Designing a minibinder against a Sphaerisporangium ester cyclase

This site on a Sphaerisporangium ester cyclase posed a mixed chemical problem. Carboxylates, which are costly to strip of water, lay alongside glycine-rich stretches of accessible backbone and a patch of aliphatic side chains, and one small protein had to accommodate all three. Every structure here is a computed model, and every verdict on binding is a prediction rather than a measurement.

Target sequence: MSETREVMVRLTEAYNGHDVEEITRCYAPRAVTVAPGGIAEGLDEIYSYYAEWIGAFPDSVVTPSLLVTAGESTILEFMVTGTHTGSLILAEGEVAEATGRPIAIRCCSVCTVENGAVSSHRLYYDQLELAAQLGYPMPSRDRAF

Starting binder: MSEELERYAAVLLEPALSGVKDEEKREKLKERILELVRSMDLPEDSASEEVEEIFPDDPEEMERGAAIGRYVLRRARKYLQ

Backbone model:
């Protein structure tokens, strides 16, 4: 339905405006976000999650490439581009202080939208790709590539 | 390791605190959560009493502070695993 699409569009616009308060207004009060870097439960934890990410990439832009909606479920594929100018916690807990390097990370979000708000958000992206773009060692030594 | 954990917690805490408007209370919250991390008092609800002392008459700010504490302590515990 168009309501679900409208919520996802509003979330994307809020992110691109870098207004963390407005981002959190897209979520239900007890929403859960699961991302490679951790879990955020409820609006204030979701605020903290986005604050870290936007603090690390204050010029970041989300560019959608695909939005699929089926009932209350939605999938958004997008690119995140930006410049690494604040501290970021990488996979395995390493702190990456600002590198000044650009990122371009392919992402996928699977969301459930209920009553005009996101109640569940599962975010997927390749943490190894992110680390490599920032010039950090690969998190896994056992990769076959 | 304890120093690395405290630095990890500080990195999480800095941007999360931006939602706390009162600068004095923001600094108190920061200090109390980092002290819990230093002492390895990491159950998610360990910050509850500290938050009550900092925001005694503001239930919205108390809720915000508690959520920040739970988030940081949960992430710190996961870091050690």
């Amino acid at each position: 339905m168009s309501e679900t699409r409208e919520v996802m569009v509003r979330l994307t616009e809020a992110y691109n405006g870098h207004d963390v308060e407005e981002i959190t207004r897209c979520y239900a009060p007890r929403a859960v976000t699961v991302a490679p870097g951790g879990i955020a439960e409820g609006l204030d934890e979701i605020y903290s999650y986005y604050a870290e990410w936007i603090g690390a990439f204050p010029d970041s832009v989300v560019t959608p490439s695909l939005l699929v909606t089926a009932g209350e479920s939605t999938i958004l594929e997008f690119m995140v581009t930006g410049t690494h100018t604040g501290s970021l916690i990488l996979a395995e807990g390493e702190v990456a202080e600002a590198t000044g390097r650009p990122i371009a990370i392919r992402c996928c979000s699977v969301c459930t939208v209920e009553n005009g708000a996101v109640s569940s958000h599962r975010l997927y992206y390749d943490q190894l790709e992110l680390a490599a773009q920032l010039g950090y060692p690969m998190p896994s030594r056992d990769r076959a590539f | 390791m304890s120093e690395e954990l405290e630095r990890y917690a500080a990195v999480l805490l800095e941007p999360a605190l931006s939602g706390v408007k009162d600068e004095e209370k923001r600094e108190k919250l920061k200090e109390r959560i980092l002290e819990l991390v230093r002492s390895m008092d990491l159950p998610e609800d360990s910050a509850s009493e500290e938050v009550e002392e900092i925001f005694p008459d503001d239930p919205e700010e108390m809720e915000r502070g508690a959520a920040i504490g739970r988030y940081v302590l949960r992430r710190a515990r996961k870091y050690l695993q």

The 81-residue binder met the target mainly with two helices. Helix 1 ran from the target's I89 and V95 to its Y47, S48 and A51, while helix 4 faced the target's D44, E45 and E52. Each mutant was built on the best design so far, the incumbent, and compared with it.

1. Y71H/R74H scored far below the starting design and was dropped. In helix 4, the binder's Y71 had rested against target E45, S48 and Y49, while its R74 had formed a salt bridge with target E45 and a hydrogen bond to the backbone of I39. Histidine is shorter than either residue and mostly uncharged at neutral pH, so it probably replaced neither well. The mutant could not be placed reliably on the target, and the two mutations could not be judged separately.

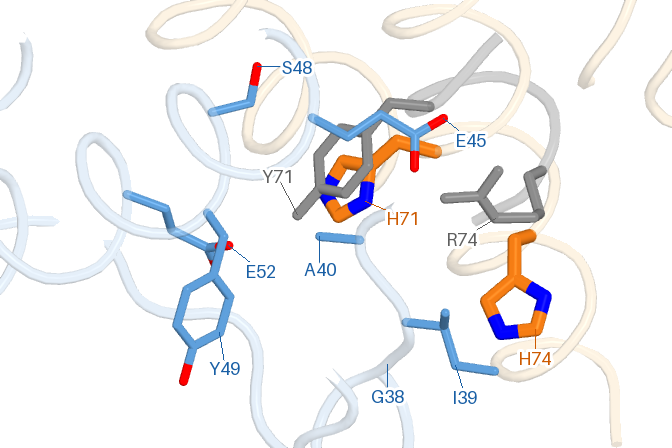
Y71H/R74H near target I39, E45, S48 and Y49, with old side chains in gray, new ones in orange and target residues in blue. In every panel, a dashed line is a polar contact in that particular model; the description keeps to bonds found in a majority of the models.

2. Y8R/K78Q was predicted to be beneficial and became the incumbent. The new R8 in helix 1 kept the tyrosine's contacts with target I89 and G93 and added a hydrogen bond to the G93 backbone, as suits a long aliphatic stem with a polar tip. In helix 4, Q78 bonded to the backbone of target G37, where the lysine had had no steady partner. The binder's Y79 also gained target I89 and E92, though its V11 lost I89. Either new hydrogen bond could have helped.

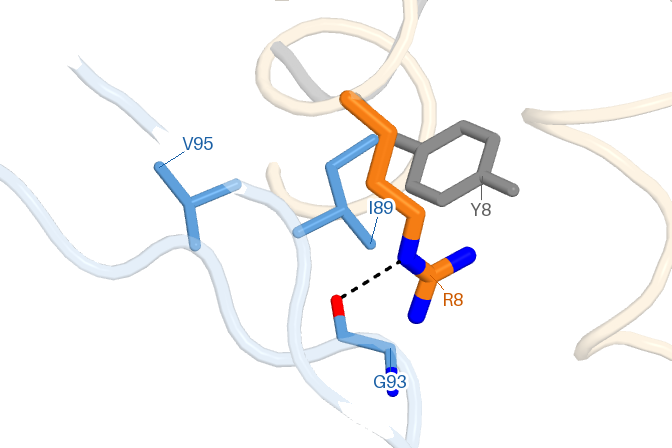
Y8R beside target I89, G93 and V95.

3. E4L/V11I ranked level with the incumbent and was not kept. Both positions lay in helix 1. The binder's residue 4 only grazed target G93 and V95, whether glutamate or leucine, and I11 lay against target S87 and V95 just as valine had. The added hydrophobic bulk apparently found little more to bury.

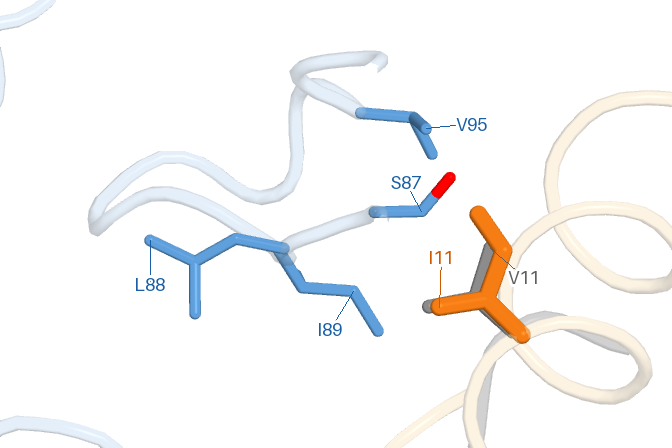
V11I among target S87, L88, I89 and V95.

4. S48E/A67G scored far above the incumbent and replaced it. The binder's residue 48, in helix 3, had no steady target contact before or after. Its A67, in helix 4, had pressed against target D44, whereas G67 only brushed D44, E45 and S48. Meanwhile the binder's R64 gained contact with target Y47, and its Y71 a hydrogen bond to target E52. Glycine usually destabilizes a helix, but losing the methyl group may have let this one seat better against the target. A contribution from S48E could not be excluded.

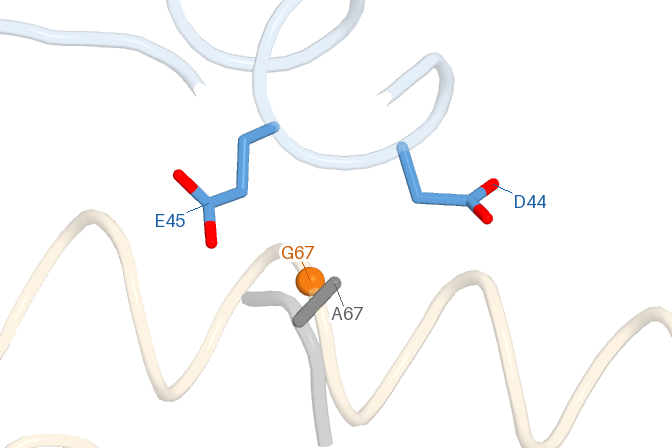
A67G opposite target D44 and E45.

5. E63R/Y71I was predicted to be strongly deleterious and was discarded. The binder's E63, in helix 4, had sat close to the like charge of target D44, so arginine there was electrostatically reasonable. Isoleucine at 71, however, lacked both the flat ring that had covered target A40, S48 and Y49 and the hydroxyl that had bonded to E52. No trustworthy complex emerged. Loss of the tyrosine seemed the likelier cause, although it was not tested alone.

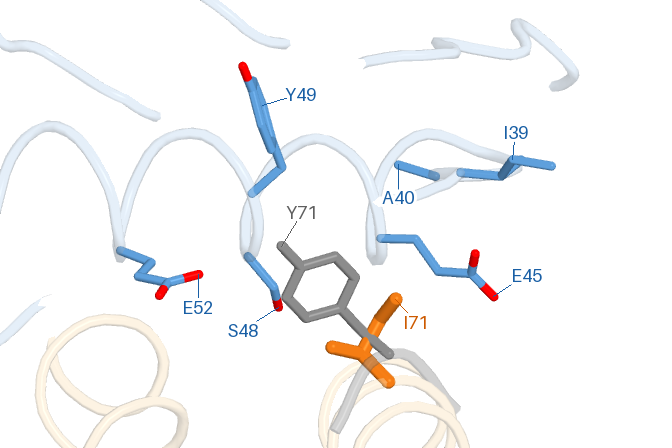
Y71I near target A40, E45, S48, Y49 and E52.

6. R7L/Y79M ranked far lower than the incumbent, which stayed in place. In helix 1, the binder's L7 still touched target V95 but could not form the arginine's salt bridge with E97. In the loop after helix 4, M79 retained target I89 and G93 but lost E92. The hydrogen bond from binder S18 to target Y47 also disappeared. Both mutations kept nonpolar contact while removing a polar group, and either could have been responsible.

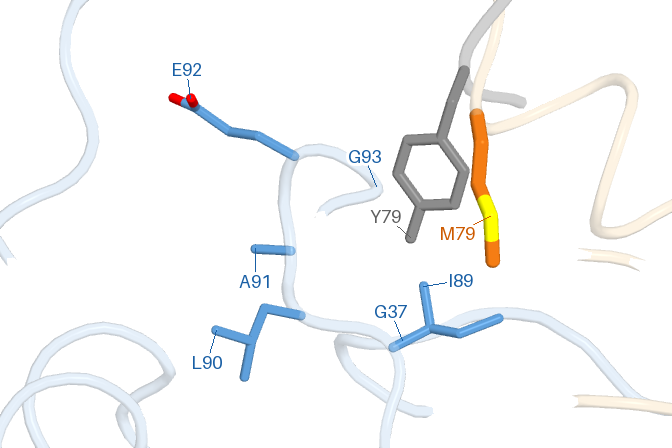
Y79M beside target I89, E92 and G93.

7. D22N/A66K scored above the incumbent and was carried forward. Neither the binder's loop residue 22 nor its residue 66 in helix 4 touched the target steadily, before or after, so contacts did not explain the gain. Both mutations made the binder more positive, which may have suited the acidic site at longer range.

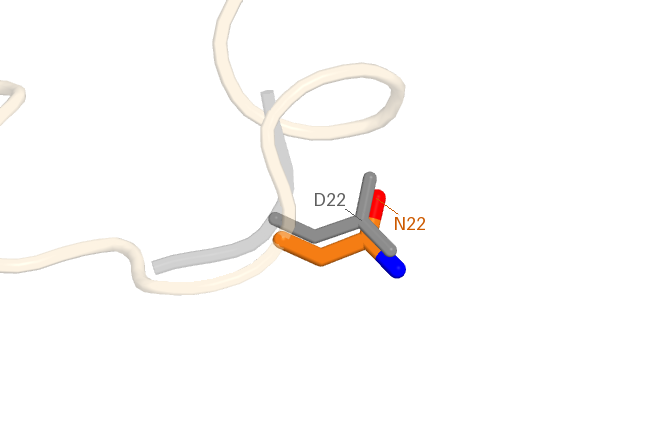
D22N on the binder, with no target residue close enough to be drawn.

8. R64D/R75E fell far below the incumbent and was rejected. The binder's R64 had bridged to target E21 and D44 and leaned on Y47. Further along helix 4, its R75 had paired with target E52 and bonded to the backbone of G37. Reversing both charges presumably turned attraction into repulsion at two points on the same helix, and the mutant had no dependable placement on the target.

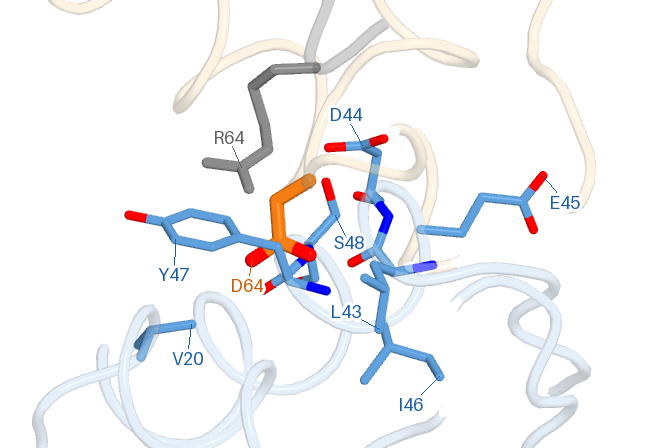
R64D, with the mutant laid onto the earlier design's pose, near target D44, E45 and Y47.

9. E4R/R7T was predicted to be neutral and was not retained. The binder's R4 made no steady contact, and its T7 merely skimmed target V95, giving up the salt bridge with E97. Elsewhere, binder Y71 picked up target A40 and E45, and binder R74 gained a salt bridge with target E41. Those gains may have offset the loss, but the E97 bridge was evidently dispensable in this mutant. That shifted suspicion in mutant 6 toward Y79M, or toward leucine specifically at 7.

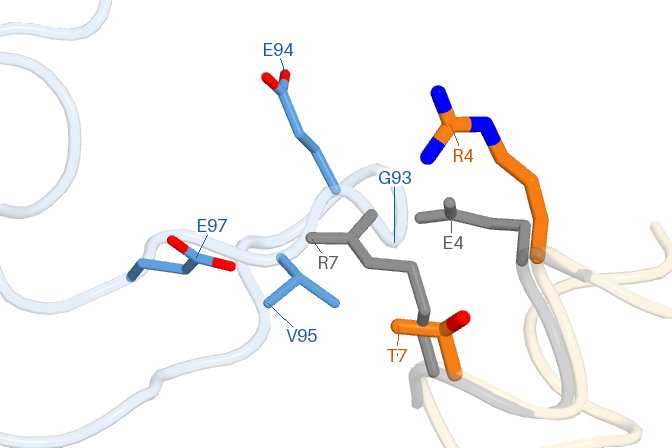
E4R/R7T near target G93, E94, V95 and E97.

10. S18K/E49R/R77K ranked higher and took over as the incumbent. In helix 1, the binder's K18 only grazed target Y47, to which serine had hydrogen-bonded. Binder residues 49 and 77, in helices 3 and 4, stayed out of steady contact. The binder's Y71 gained target A40 and E45 but lost its bond to E52, and the binder's E44 came near the like charge of target E45. This mixed exchange offered no clear explanation, though added positive charge may again have helped.

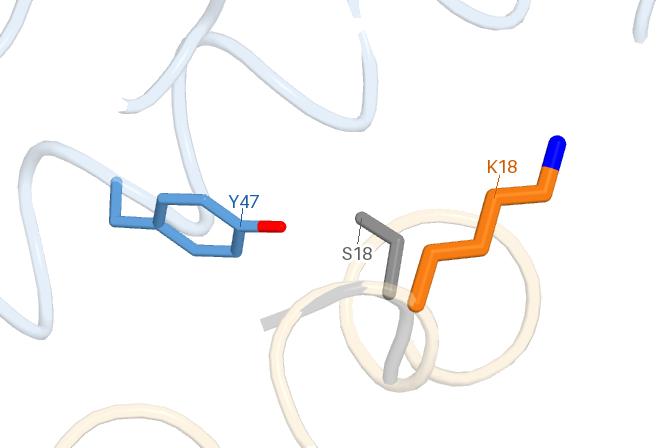
S18K next to target Y47.

11. R8Y/Q78K scored about the same as the incumbent and was set aside. It exactly reversed mutant 2. The binder's Y8 still lay on target I89 and G93, without the backbone hydrogen bond, while its K78 now bonded to the backbones of target P36 and G37. Binder Y79 lost target E92. The earlier advantage of arginine and glutamine therefore seemed to depend on the rest of the design.

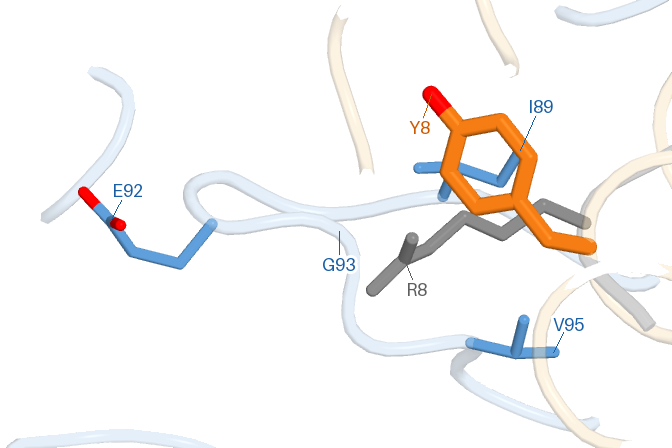
R8Y beside target I89, E92, G93 and V95.

12. V11A/Y71A was predicted to be strongly deleterious, and the incumbent stood. The binder's V11 had nestled among target S87, L88, I89 and V95, of which alanine reached only V95. Its A71 touched target D44 and E45 but gave up A40, S48 and Y49. Helix 1 also lost contacts with target S48 and Y47, including a hydrogen bond from the backbone of binder G19. New salt bridges from binder R70 to target D44 and binder R74 to target E41 did not compensate, suggesting that charge pairing could not substitute for close packing.

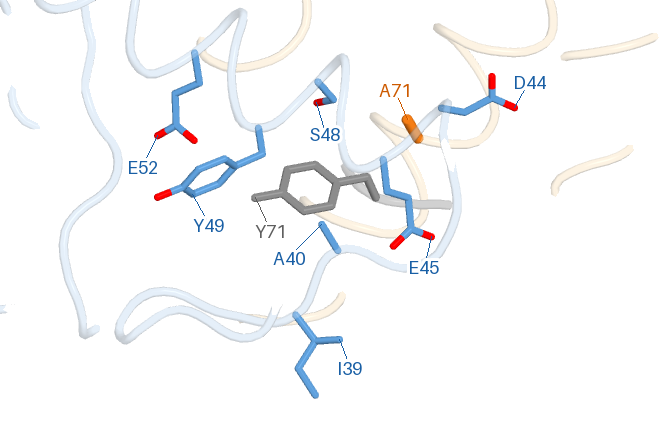
Y71A near target A40, D44, E45, S48 and Y49.

13. R8N/G67H ranked far lower and was not adopted. The binder's N8 kept target I89 and the hydrogen bond to the G93 backbone, losing only its packing against G93. Its H67 pushed against target D44 and E45, which glycine had hardly met, and the bond from binder G19 to target Y47 vanished. Read with mutant 4, this suggested that bulk at 67 disturbed the seating of the helices, though R8N may have shared the blame.

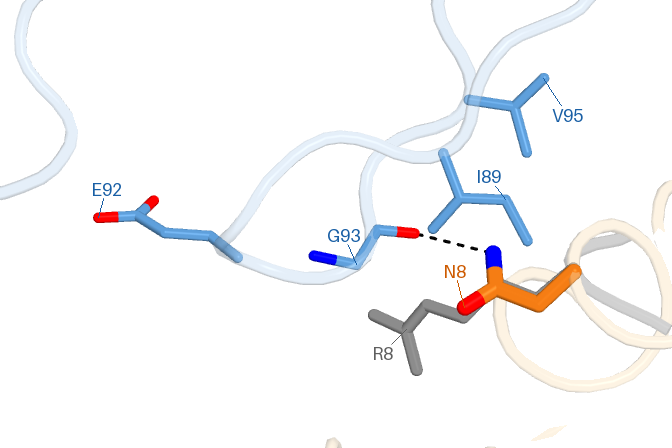
R8N beside target I89, G93 and V95.

14. A10E/E61Q was predicted to be beneficial and became the new incumbent. Neither binder position, in helices 1 and 4 respectively, contacted the target steadily in either form. The one addition was a hydrogen bond from binder R7 to target S87. Net charge was unchanged, so the effect was probably indirect, perhaps through the positioning of that arginine by the nearby E10.

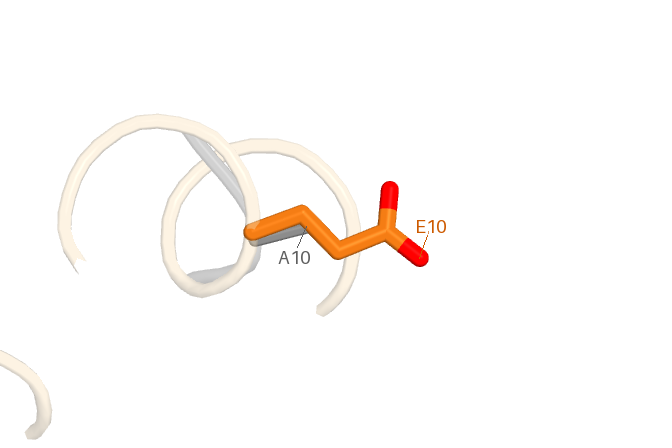
A10E on the binder, with no target residue near enough to be shown.

15. P15M/E63S scored below the incumbent and was dropped. In helix 1, the binder's M15 kept proline's contact with target A51 and extended to G55. Its S63 exchanged a like-charge approach to target D44 for a hydrogen bond, and its Y71 regained the bond to target E52. Against these apparent gains, binder V11 lost target L88. The contacts explained the outcome poorly, although removing proline may have altered the shape of helix 1.

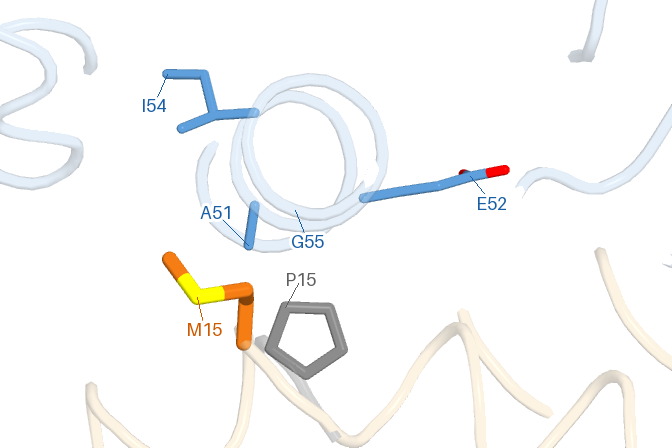
P15M near target A51, E52, I54 and G55.

16. R7S/G19A ranked lower and was not kept. The binder's S7 lost the hydrogen bond to target S87 and the salt bridge to E97, and scarcely reached V95. Further along helix 1, A19 lay against target Y47, but the backbone hydrogen bond made by glycine was gone. Since a short residue at 7 had been tolerated in mutant 9, the methyl group at 19 was a plausible cause, although R7 had since acquired an extra bond to lose.

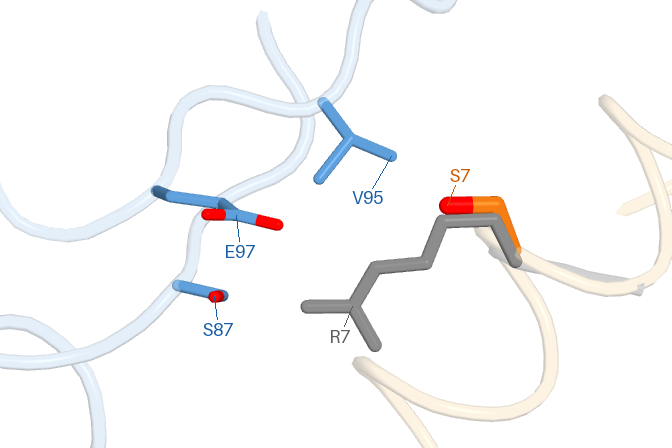
R7S near target S87, V95 and E97.

The best design overall was mutant 14, which carried Y8R/A10E/S18K/D22N/S48E/E49R/E61Q/A66K/A67G/R77K/K78Q. It ranked far above the start, with a confidently predicted interface.

Final binder: MSEELERRAEVLLEPALKGVKNEEKREKLKERILELVRSMDLPEDSAEREVEEIFPDDPEQMERGKGIGRYVLRRAKQYLQ

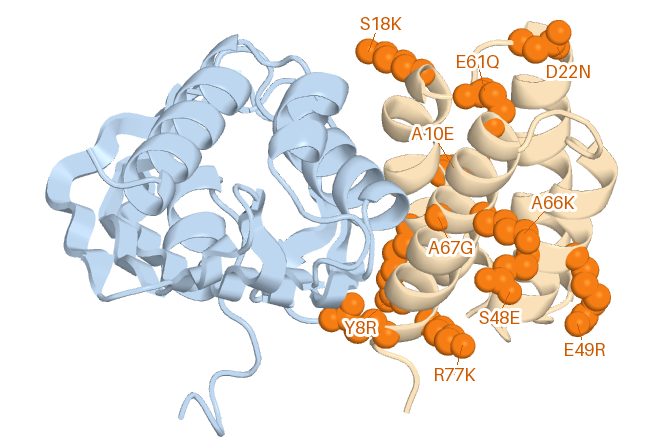
The whole final complex, with the target in pale blue, the binder in pale orange and side chains that differ from the start as orange spheres.

Because mutations always came in groups, the preferences of single positions remained inferences. The predictions favored a helix 4 that met the target's acids with arginines: binder R64 for E21 and D44, R70 and R74 for E45, and R75 for E52, with the last two also bonding to target backbone. Among them, they favored tyrosine at 71, spread over target A40, E45, S48 and Y49, and glycine at 67. In helix 1 they favored valine or isoleucine at 11 for the patch around target V95, arginine or tyrosine at 8 over target I89 and G93, and retention of P15 and G19. Tyrosine at 79 appeared worth keeping beside target E92 and G93, whereas arginine at 7 was less clearly required. The changes to avoid were those found in the lowest-ranked mutants, above all acids at 64 and 75, histidine at 67 or 74, smaller residues at 71, alanine at 11, and leucine at 7 paired with methionine at 79.